# Substitutions in a nanobody against an L7ae family protein

The starting design is a nanobody (VHH) modelled against a 50S ribosomal protein L7ae family protein from Mesoaciditogaceae. All structures and outcomes here are computed predictions, and none has been verified by measurement.

Target sequence: MEDRDASVHGRRVQRFMKEKDEKQILGMLGFAAKTGKIVLGQKALKSYITNFQSDKILIFASDRGESVDSLIKKCKSNNVPFVKLNCDKKTIGKAVGKAEVSAVGIIESTFVSGIKKIIYDDSTGGI

Starting nanobody: QVQLQESGGGLVQAGGSLRLSCAASGRTFGILLMGWFRQAPGTEREFVAAIKWRSGTTYYADSVKGRFTISIDKAKNTVYLQMNSLKPEDTAVYYCAASEILGGEDDFEYWGQGTQVTVSS

Computed backbone of the complex, before any changes:
């Protein structure tokens, strides 16, 4: 429901990530999940943020909540990159084979690099 | 943890030009987007322009396309808004904003204090 977002009544709200790019990230999450290369759960994600020694990224659903906010704050204080998708926790859950997932960590460097390339738009350089 | 400081607002005649600046400081490495919003008294804040920090990809509200240009100076951690062909309806407080999220215009997390732009007819 968009009623509290009354600023969007009758006109489009600017989005900064293409729908195709978000779908690509969800597909990569699905692959990472099938190969056991994801981290789920508040406690495991906090440890991942502070202790995992390889390239890292957290993927968040659009949903608000104290647990999501806590993880985002921890990412910022530990300089861990993250992205918040436009889709909700049910959509991320479906991509990784769960009912609902608000946040996902990635433990495979190839998937981390691929997602970073999408969110940083490095290949286009603004040209 | 990210501080934004706008400058460059003021009074200008219709048809004139003005350049706004916004310097970012603090923990800026996670910033993905910087942008400008504006709010006139009695109205909702509206999106004006945004730029992806790393790629330089730009976005503009329809009301300002062709008149306003957003740009960055990465060395100074500064974003600019060049406003040309100004109209009285551009009169507003202009806010610099930054985000570590690529969602939409409602996802900007960091805000400056605003700078007044007044366009006289």
């Amino acid at each position: 429901m968009e009623d509290r977002d009354a600023s969007v009544h009758g006109r489009r709200v600017q989005r900064f990530m293409k729908e195709k790019d978000e779908k690509q990230i969800l597909g990569m999450l699905g692959f990472a999940a099938k190969t056991g290369k994801i981290v789920l759960g508040q406690k495991a994600l906090k440890s991942y943020i502070t202790n995992f020694q390889s390239d890292k990224i957290l993927i968040f659903a659009s949903d608000r909540g104290e647990s999501v906010d806590s993880l985002i704050k921890k990412c910022k204080s530990n300089n861990v990159p993250f992205v918040k998708l436009n889709c909700d926790k049910k959509t991320i859950g479906k991509a990784v084979g769960k009912a609902e997932v608000s946040a996902v960590g990635i433990i495979e460097s190839t998937f981390v690099s691929g997602i970073k390339k999408i969110i940083y738009d490095d290949s286009t350089g603004g040209i | 943890q990210v501080q934004l400081q706008e400058s460059g607002g003021g009074l200008v005649q219709a048809g004139g030009s003005l350049r706004l600046s916004c310097a970012a400081s603090g923990r800026t490495f996670g910033i993905l987007l910087m942008g400008w919003f504006r709010q006139a008294p009695g109205t909702e804040r509206e999106f004006v322009a945004a730029i992806k920090w790393r790629s330089g990809t730009t976005y503009y509200a329809d009301s300002v396309k062709g008149r306003f240009t957003i740009s960055i100076d990465k060395a100074k951690n500064t974003v600019y808004l060049q406003m040309n062909s100004l109209k009285p309806e551009d009169t507003a407080v202009y806010y610099c904003a930054a985000s570590e999220i690529l969602g939409g215009e409602d996802d900007f997390e960091y805000w400056g204090q605003g700078t007044q732009v007044t366009v006289s007819s």

Numbering runs sequentially along each chain, without an antibody scheme. The nanobody's Leu33, Phe47, Ala50, Tyr59, Leu102 and Phe108 gather around target Phe16. CDR1 reaches target Lys76, Asn79 and Tyr120, CDR2 meets target Tyr120 and Asp121, and CDR3 forms backbone hydrogen bonds with target Gln14 and Phe16.

Each variant is built on and compared with the baseline, the best design so far.

## p.Ser55Gly

The substitution p.Ser55Gly is predicted to match the baseline. In CDR2, Ser55 packs against and hydrogen-bonds to target Asp121, whereas glycine makes a backbone hydrogen bond with target Tyr120. The exchange appears even, and serine stays.

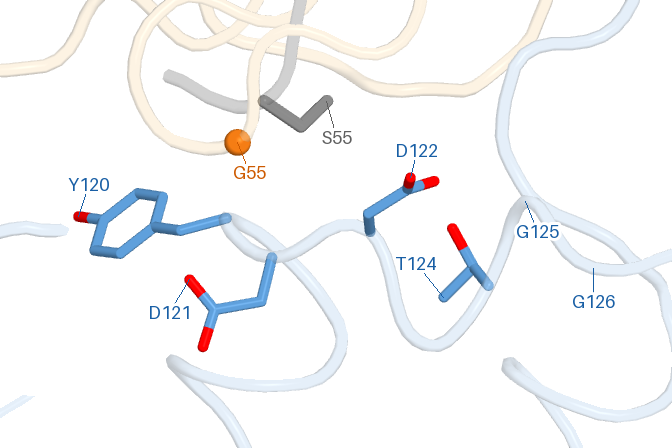
The p.Ser55Gly site near target Tyr120 and Asp121, with the old side chain gray, the new one orange and target residues blue. Dashes in these pictures mark polar contacts in a single prediction; some don't hold up in repeat predictions, and the text doesn't count them.

## p.Glu100Val

The p.Glu100Val mutant is expected to bind about as well as the baseline. Glu100 in CDR3 lies against target Lys76 and Phe82, and valine keeps only the Phe82 contact. The charge seems dispensable, but without a gain, glutamate stays.

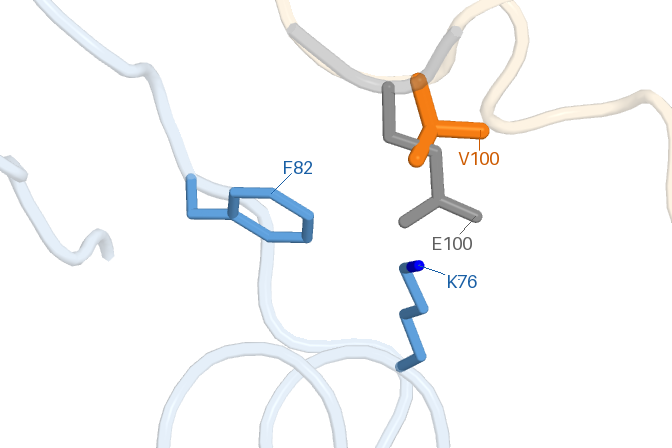
The p.Glu100Val site with target Lys76 and Phe82.

## p.Gly104Asp

Swapped into the baseline, p.Gly104Asp boosts predicted binding. Gly104 in CDR3 only grazes the target, while aspartate rests against target Val13 and Arg15. Nearby, nanobody Leu102 gains contact with target Val83, and nanobody Asp106 forms a salt bridge with target Arg11. An acidic side chain plausibly suits this arginine-rich loop and helps seat CDR3. This variant becomes the baseline.

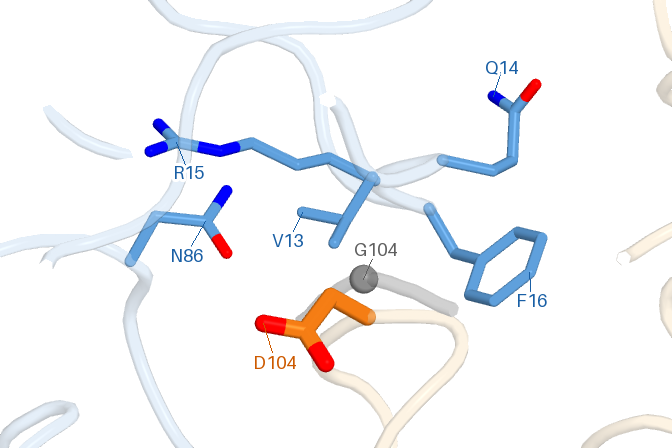
The p.Gly104Asp site with target Val13, Gln14, Arg15 and Phe16.

## p.Tyr59Leu

In the model, p.Tyr59Leu stands level with the baseline. Tyr59 in CDR2 covers target Gln14 and Phe16 and hydrogen-bonds to the Phe16 backbone. Leucine loses that bond but keeps the packing and adds target Met1, suggesting that an aromatic ring is not essential. Tyrosine is retained.

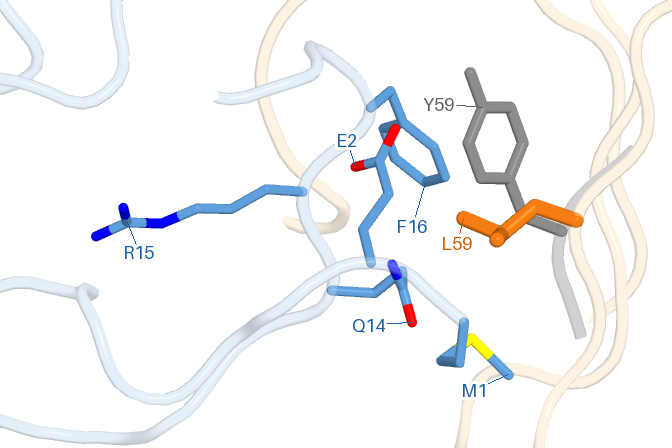
The p.Tyr59Leu site with target Met1, Gln14 and Phe16.

## p.Asp104Ser/p.Glu105Phe

The p.Asp104Ser/p.Glu105Phe mutant is expected to bind less tightly than the baseline. Serine gives up aspartate's packing against target Val13 and Arg15. Phenylalanine keeps glutamate's packing on target Val13 and Gln14, but loses a salt bridge to target Arg11 and a hydrogen bond to the Gln14 backbone. Stripping negative charge from CDR3 probably hurts, although the two effects cannot be separated. Neither substitution is kept.

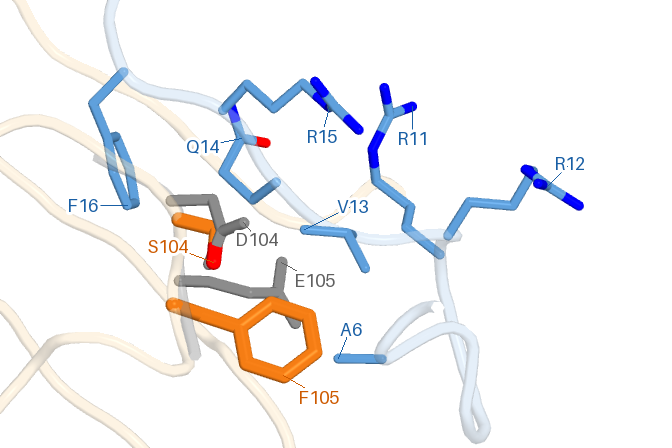
The p.Asp104Ser/p.Glu105Phe sites with target Arg11, Val13, Gln14 and Arg15.

## p.Gly103Trp

Introducing p.Gly103Trp severely impairs predicted binding. Gly103 in CDR3 makes a backbone hydrogen bond with target Phe16. With tryptophan, the complex cannot be placed reliably, so its contacts are uncertain. Such a close backbone approach probably leaves no room for a bulky ring, and glycine stays.

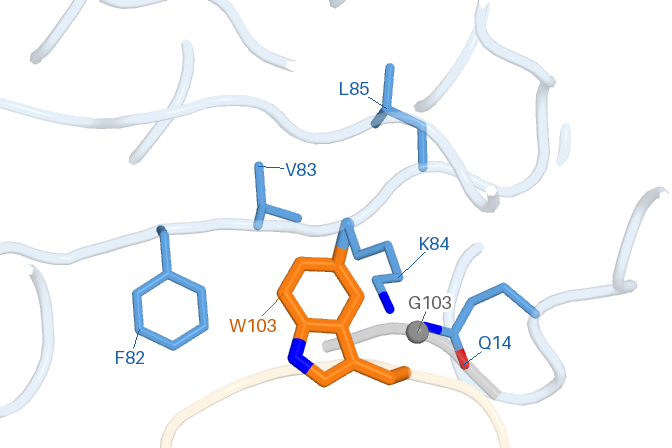
The p.Gly103Trp site with target Gln14, Phe82, Val83, Lys84 and Leu85.

## p.Ser55Thr/p.Asp106Glu

The pair p.Ser55Thr/p.Asp106Glu is computed to tie with the baseline. Threonine in CDR2 still touches target Asp121, but without serine's hydrogen bond. In CDR3, the longer glutamate lies against target Val13 instead of pairing with target Arg11, and nanobody Glu105 also loses its Arg11 bridge. These particular bonds seem expendable while the loop remains acidic. The baseline is unchanged.

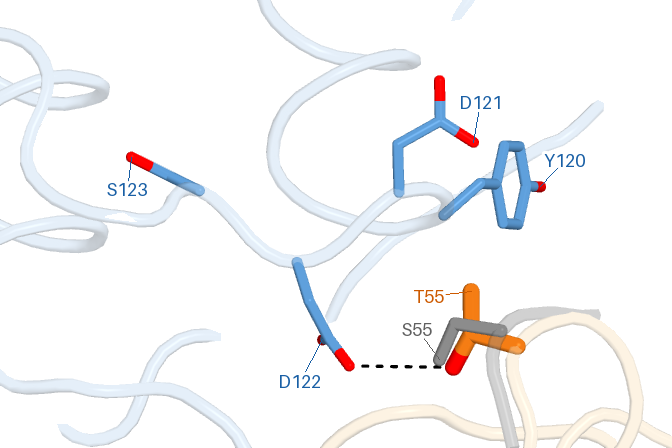
The p.Ser55Thr site with target Tyr120, Asp121 and Asp122.

## p.Leu32Ile

The p.Leu32Ile mutant is predicted to bind more tightly than the baseline. Both side chains pack from CDR1 against target Tyr120. Nanobody Lys52 gains packing on target Asp121 and loses its hydrogen bond to the target Phe16 backbone. Isoleucine's branching may fit the tyrosine ring better, but the contacts do not clearly explain the gain. Ile32 is carried forward.

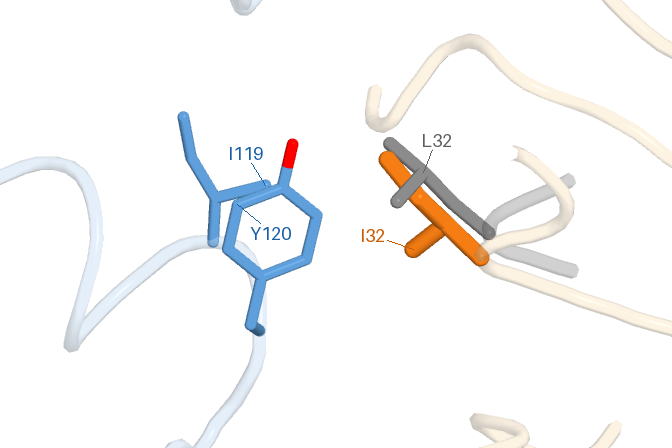
The p.Leu32Ile site with target Ile119 and Tyr120.

## p.Leu33Ile

Placed in the baseline, p.Leu33Ile leaves predicted binding about the same. Either isomer packs from CDR1 against target Phe16, while salt bridges elsewhere are both gained and lost. Both hydrophobic shapes appear acceptable, and leucine stays.

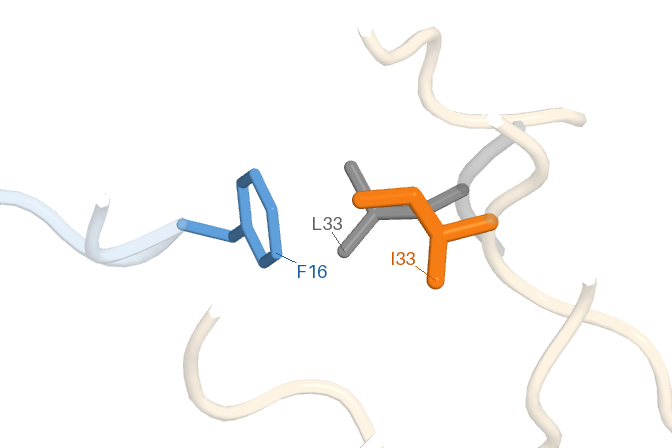
The p.Leu33Ile site with target Phe16.

## p.Asp107Leu

The substitution p.Asp107Leu is predicted to underperform the baseline. Asp107 in CDR3 forms salt bridges with target Arg64 and Lys84. Leucine still packs against Lys84 but cannot pair with either charge. Nanobody Asp106 picks up Arg64, apparently without making up the loss, so Asp107 is retained.

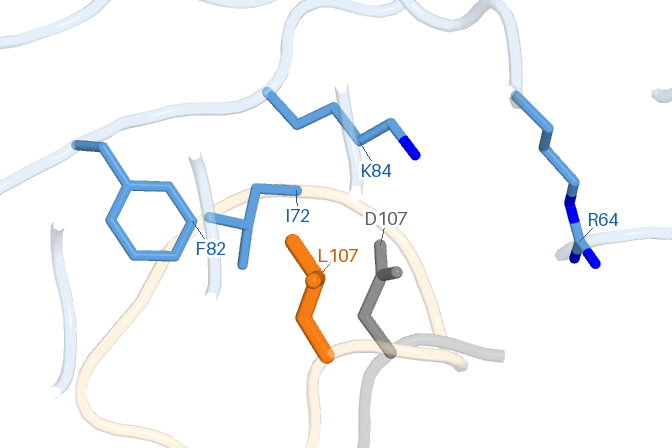
The p.Asp107Leu site with target Arg64, Ile72, Phe82 and Lys84.

## p.Leu102Val

The p.Leu102Val mutant is expected to bind more weakly than the baseline. Leu102 in CDR3 reaches target Phe16, Val83 and Ile119. Valine keeps Phe16 and the backbone hydrogen bond to target Lys84, and touches target Met17, but loses Val83 and Ile119. It is probably too short to fill this hydrophobic patch, and leucine stays.

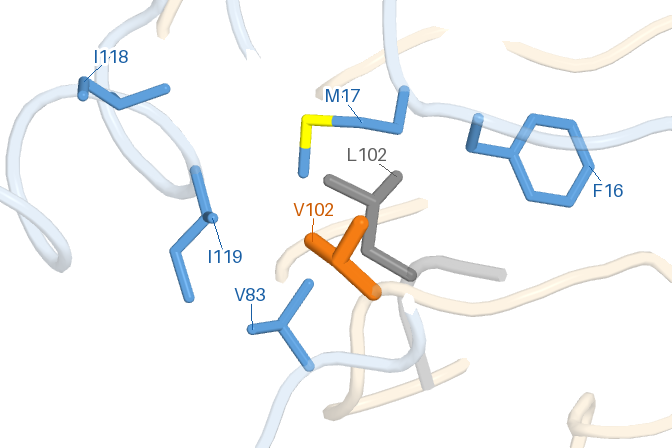
The p.Leu102Val site with target Phe16, Met17, Val83 and Ile119.

## p.Tyr59Val

Swapped into the baseline, p.Tyr59Val sharply reduces predicted binding. Valine loses tyrosine's backbone hydrogen bond to target Phe16 and trades packing on target Gln14 for Arg15. The nanobody shifts, breaking its Gly103 bond to target Phe16 and its Asp104 contact with target Arg15. Since leucine was tolerated without tyrosine's hydrogen bond, valine's shorter, branched shape is the likelier problem. Tyrosine stays.

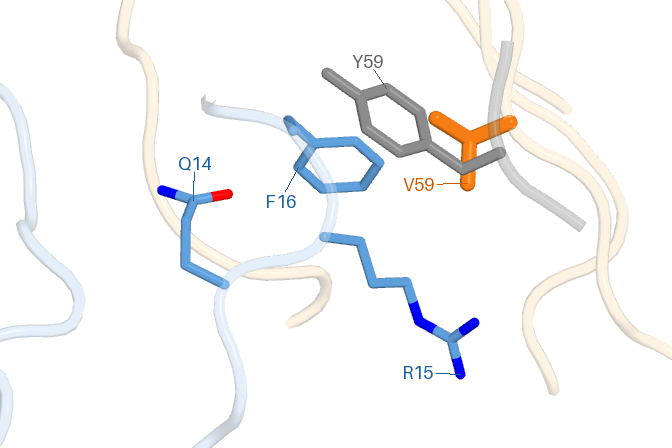
The p.Tyr59Val site with target Gln14, Arg15 and Phe16.

## p.Lys52Arg/p.Asp104Tyr

In the model, p.Lys52Arg/p.Asp104Tyr falls below the baseline. Arginine in CDR2 keeps lysine's salt bridge to target Asp121 and adds hydrogen bonds to the backbone of target Ile118 and Ile119. Tyrosine touches target Arg15, Ser62, Lys84 and Leu85, but forfeits the salt bridge that Asp104 makes with Lys84 in this baseline. Neighboring CDR3 acids also lose bridges to target Arg11 and rearrange around target Arg64. Disturbed charge pairing may be responsible, though neither substitution is tested alone. Both are dropped.

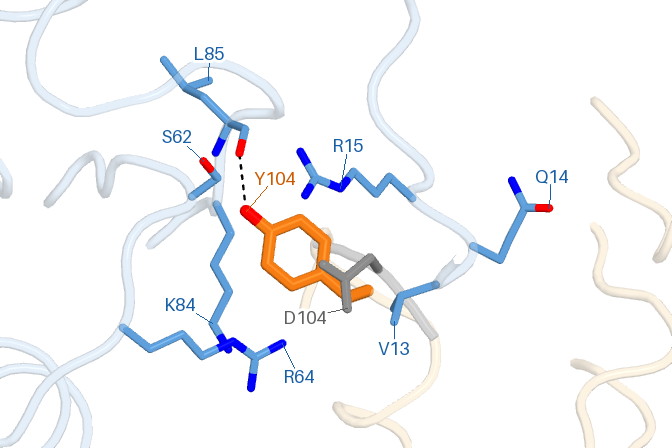
The p.Asp104Tyr site with target Arg15, Ser62, Lys84 and Leu85.

## p.Asp107Ser

The p.Asp107Ser mutant is expected to bind far more weakly than the baseline. Serine loses aspartate's bridges to target Arg64 and Lys84 and makes no lasting target contact. Nanobody Leu102 also loses its backbone bond to target Lys84. Leucine at position 107 at least kept its packing and cost less, suggesting that both charge and contact matter. Aspartate stays.

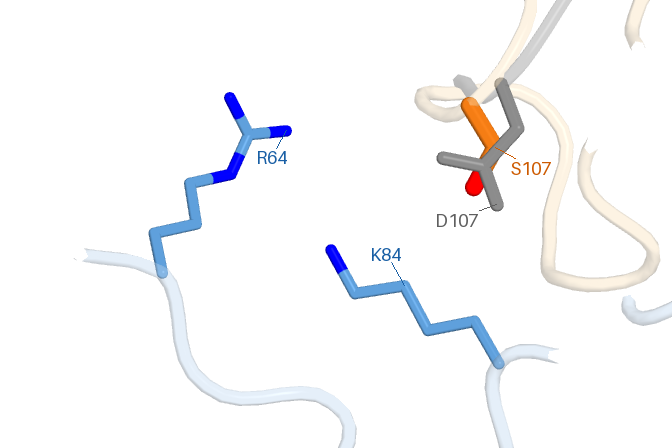
The p.Asp107Ser site with target Arg64 and Lys84.

## p.Phe29Ile/p.Thr57Lys

Together, p.Phe29Ile/p.Thr57Lys improve predicted binding over the baseline. Position 29 in CDR1 only brushes target Asn79, before and after. In CDR2, Thr57 by now has little contact with target Asp121, and lysine sits near target Lys18, a normally unfavorable pairing of like charges. Nanobody Arg27 regains a hydrogen bond to the target Lys76 backbone. The contacts explain little of the gain, and neither substitution can be credited alone. Both are carried forward.

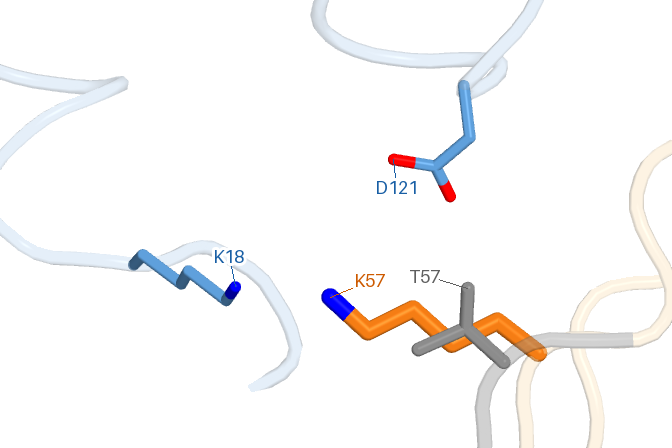
The p.Thr57Lys site with target Lys18 and Asp121.

## p.Phe29Ile/p.Leu32Ile/p.Thr57Lys/p.Gly104Asp

The best design combines these substitutions. It has a confidently modelled interface and is predicted to bind far better than the starting nanobody.

Final nanobody: QVQLQESGGGLVQAGGSLRLSCAASGRTIGIILMGWFRQAPGTEREFVAAIKWRSGKTYYADSVKGRFTISIDKAKNTVYLQMNSLKPEDTAVYYCAASEILGDEDDFEYWGQGTQVTVSS

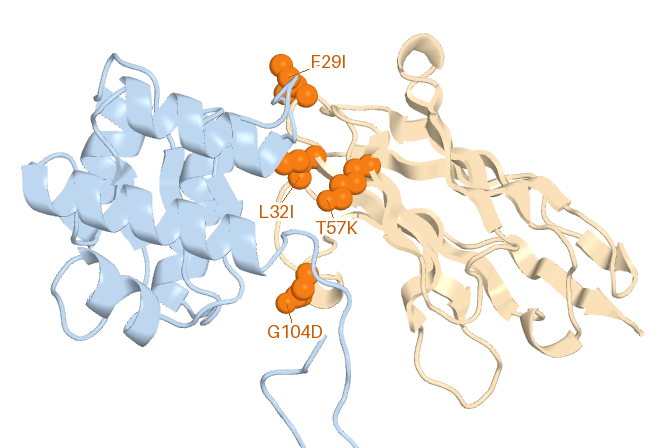
The whole final complex, with the target pale blue, the nanobody pale orange and side chains that differ from the start as orange spheres.

## What this target wants from a binder

The predictions favor hydrophobic enclosure of target Phe16. On the nanobody, that means leucine or isoleucine at 33, tyrosine or leucine at 59, and leucine at 102, long enough to reach target Val83 and Ile119. Isoleucine is preferred over leucine at 32, against target Tyr120, and glycine suits 103, where the backbones meet.

They also favor an acidic CDR3 facing target Arg11, Arg15, Arg64 and Lys84. Asp104 and Asp107 have the clearest support, while the evidence for Glu105 comes only from a paired change. Nanobody positions 55 and 100 tolerate the substitutions tried, and Ile29 and Lys57 are supported only together.

The changes to avoid, according to the model, are a bulky residue at 103, shortening 59 or 102 to valine, and removing negative charge from the 104 to 107 stretch, especially at 107.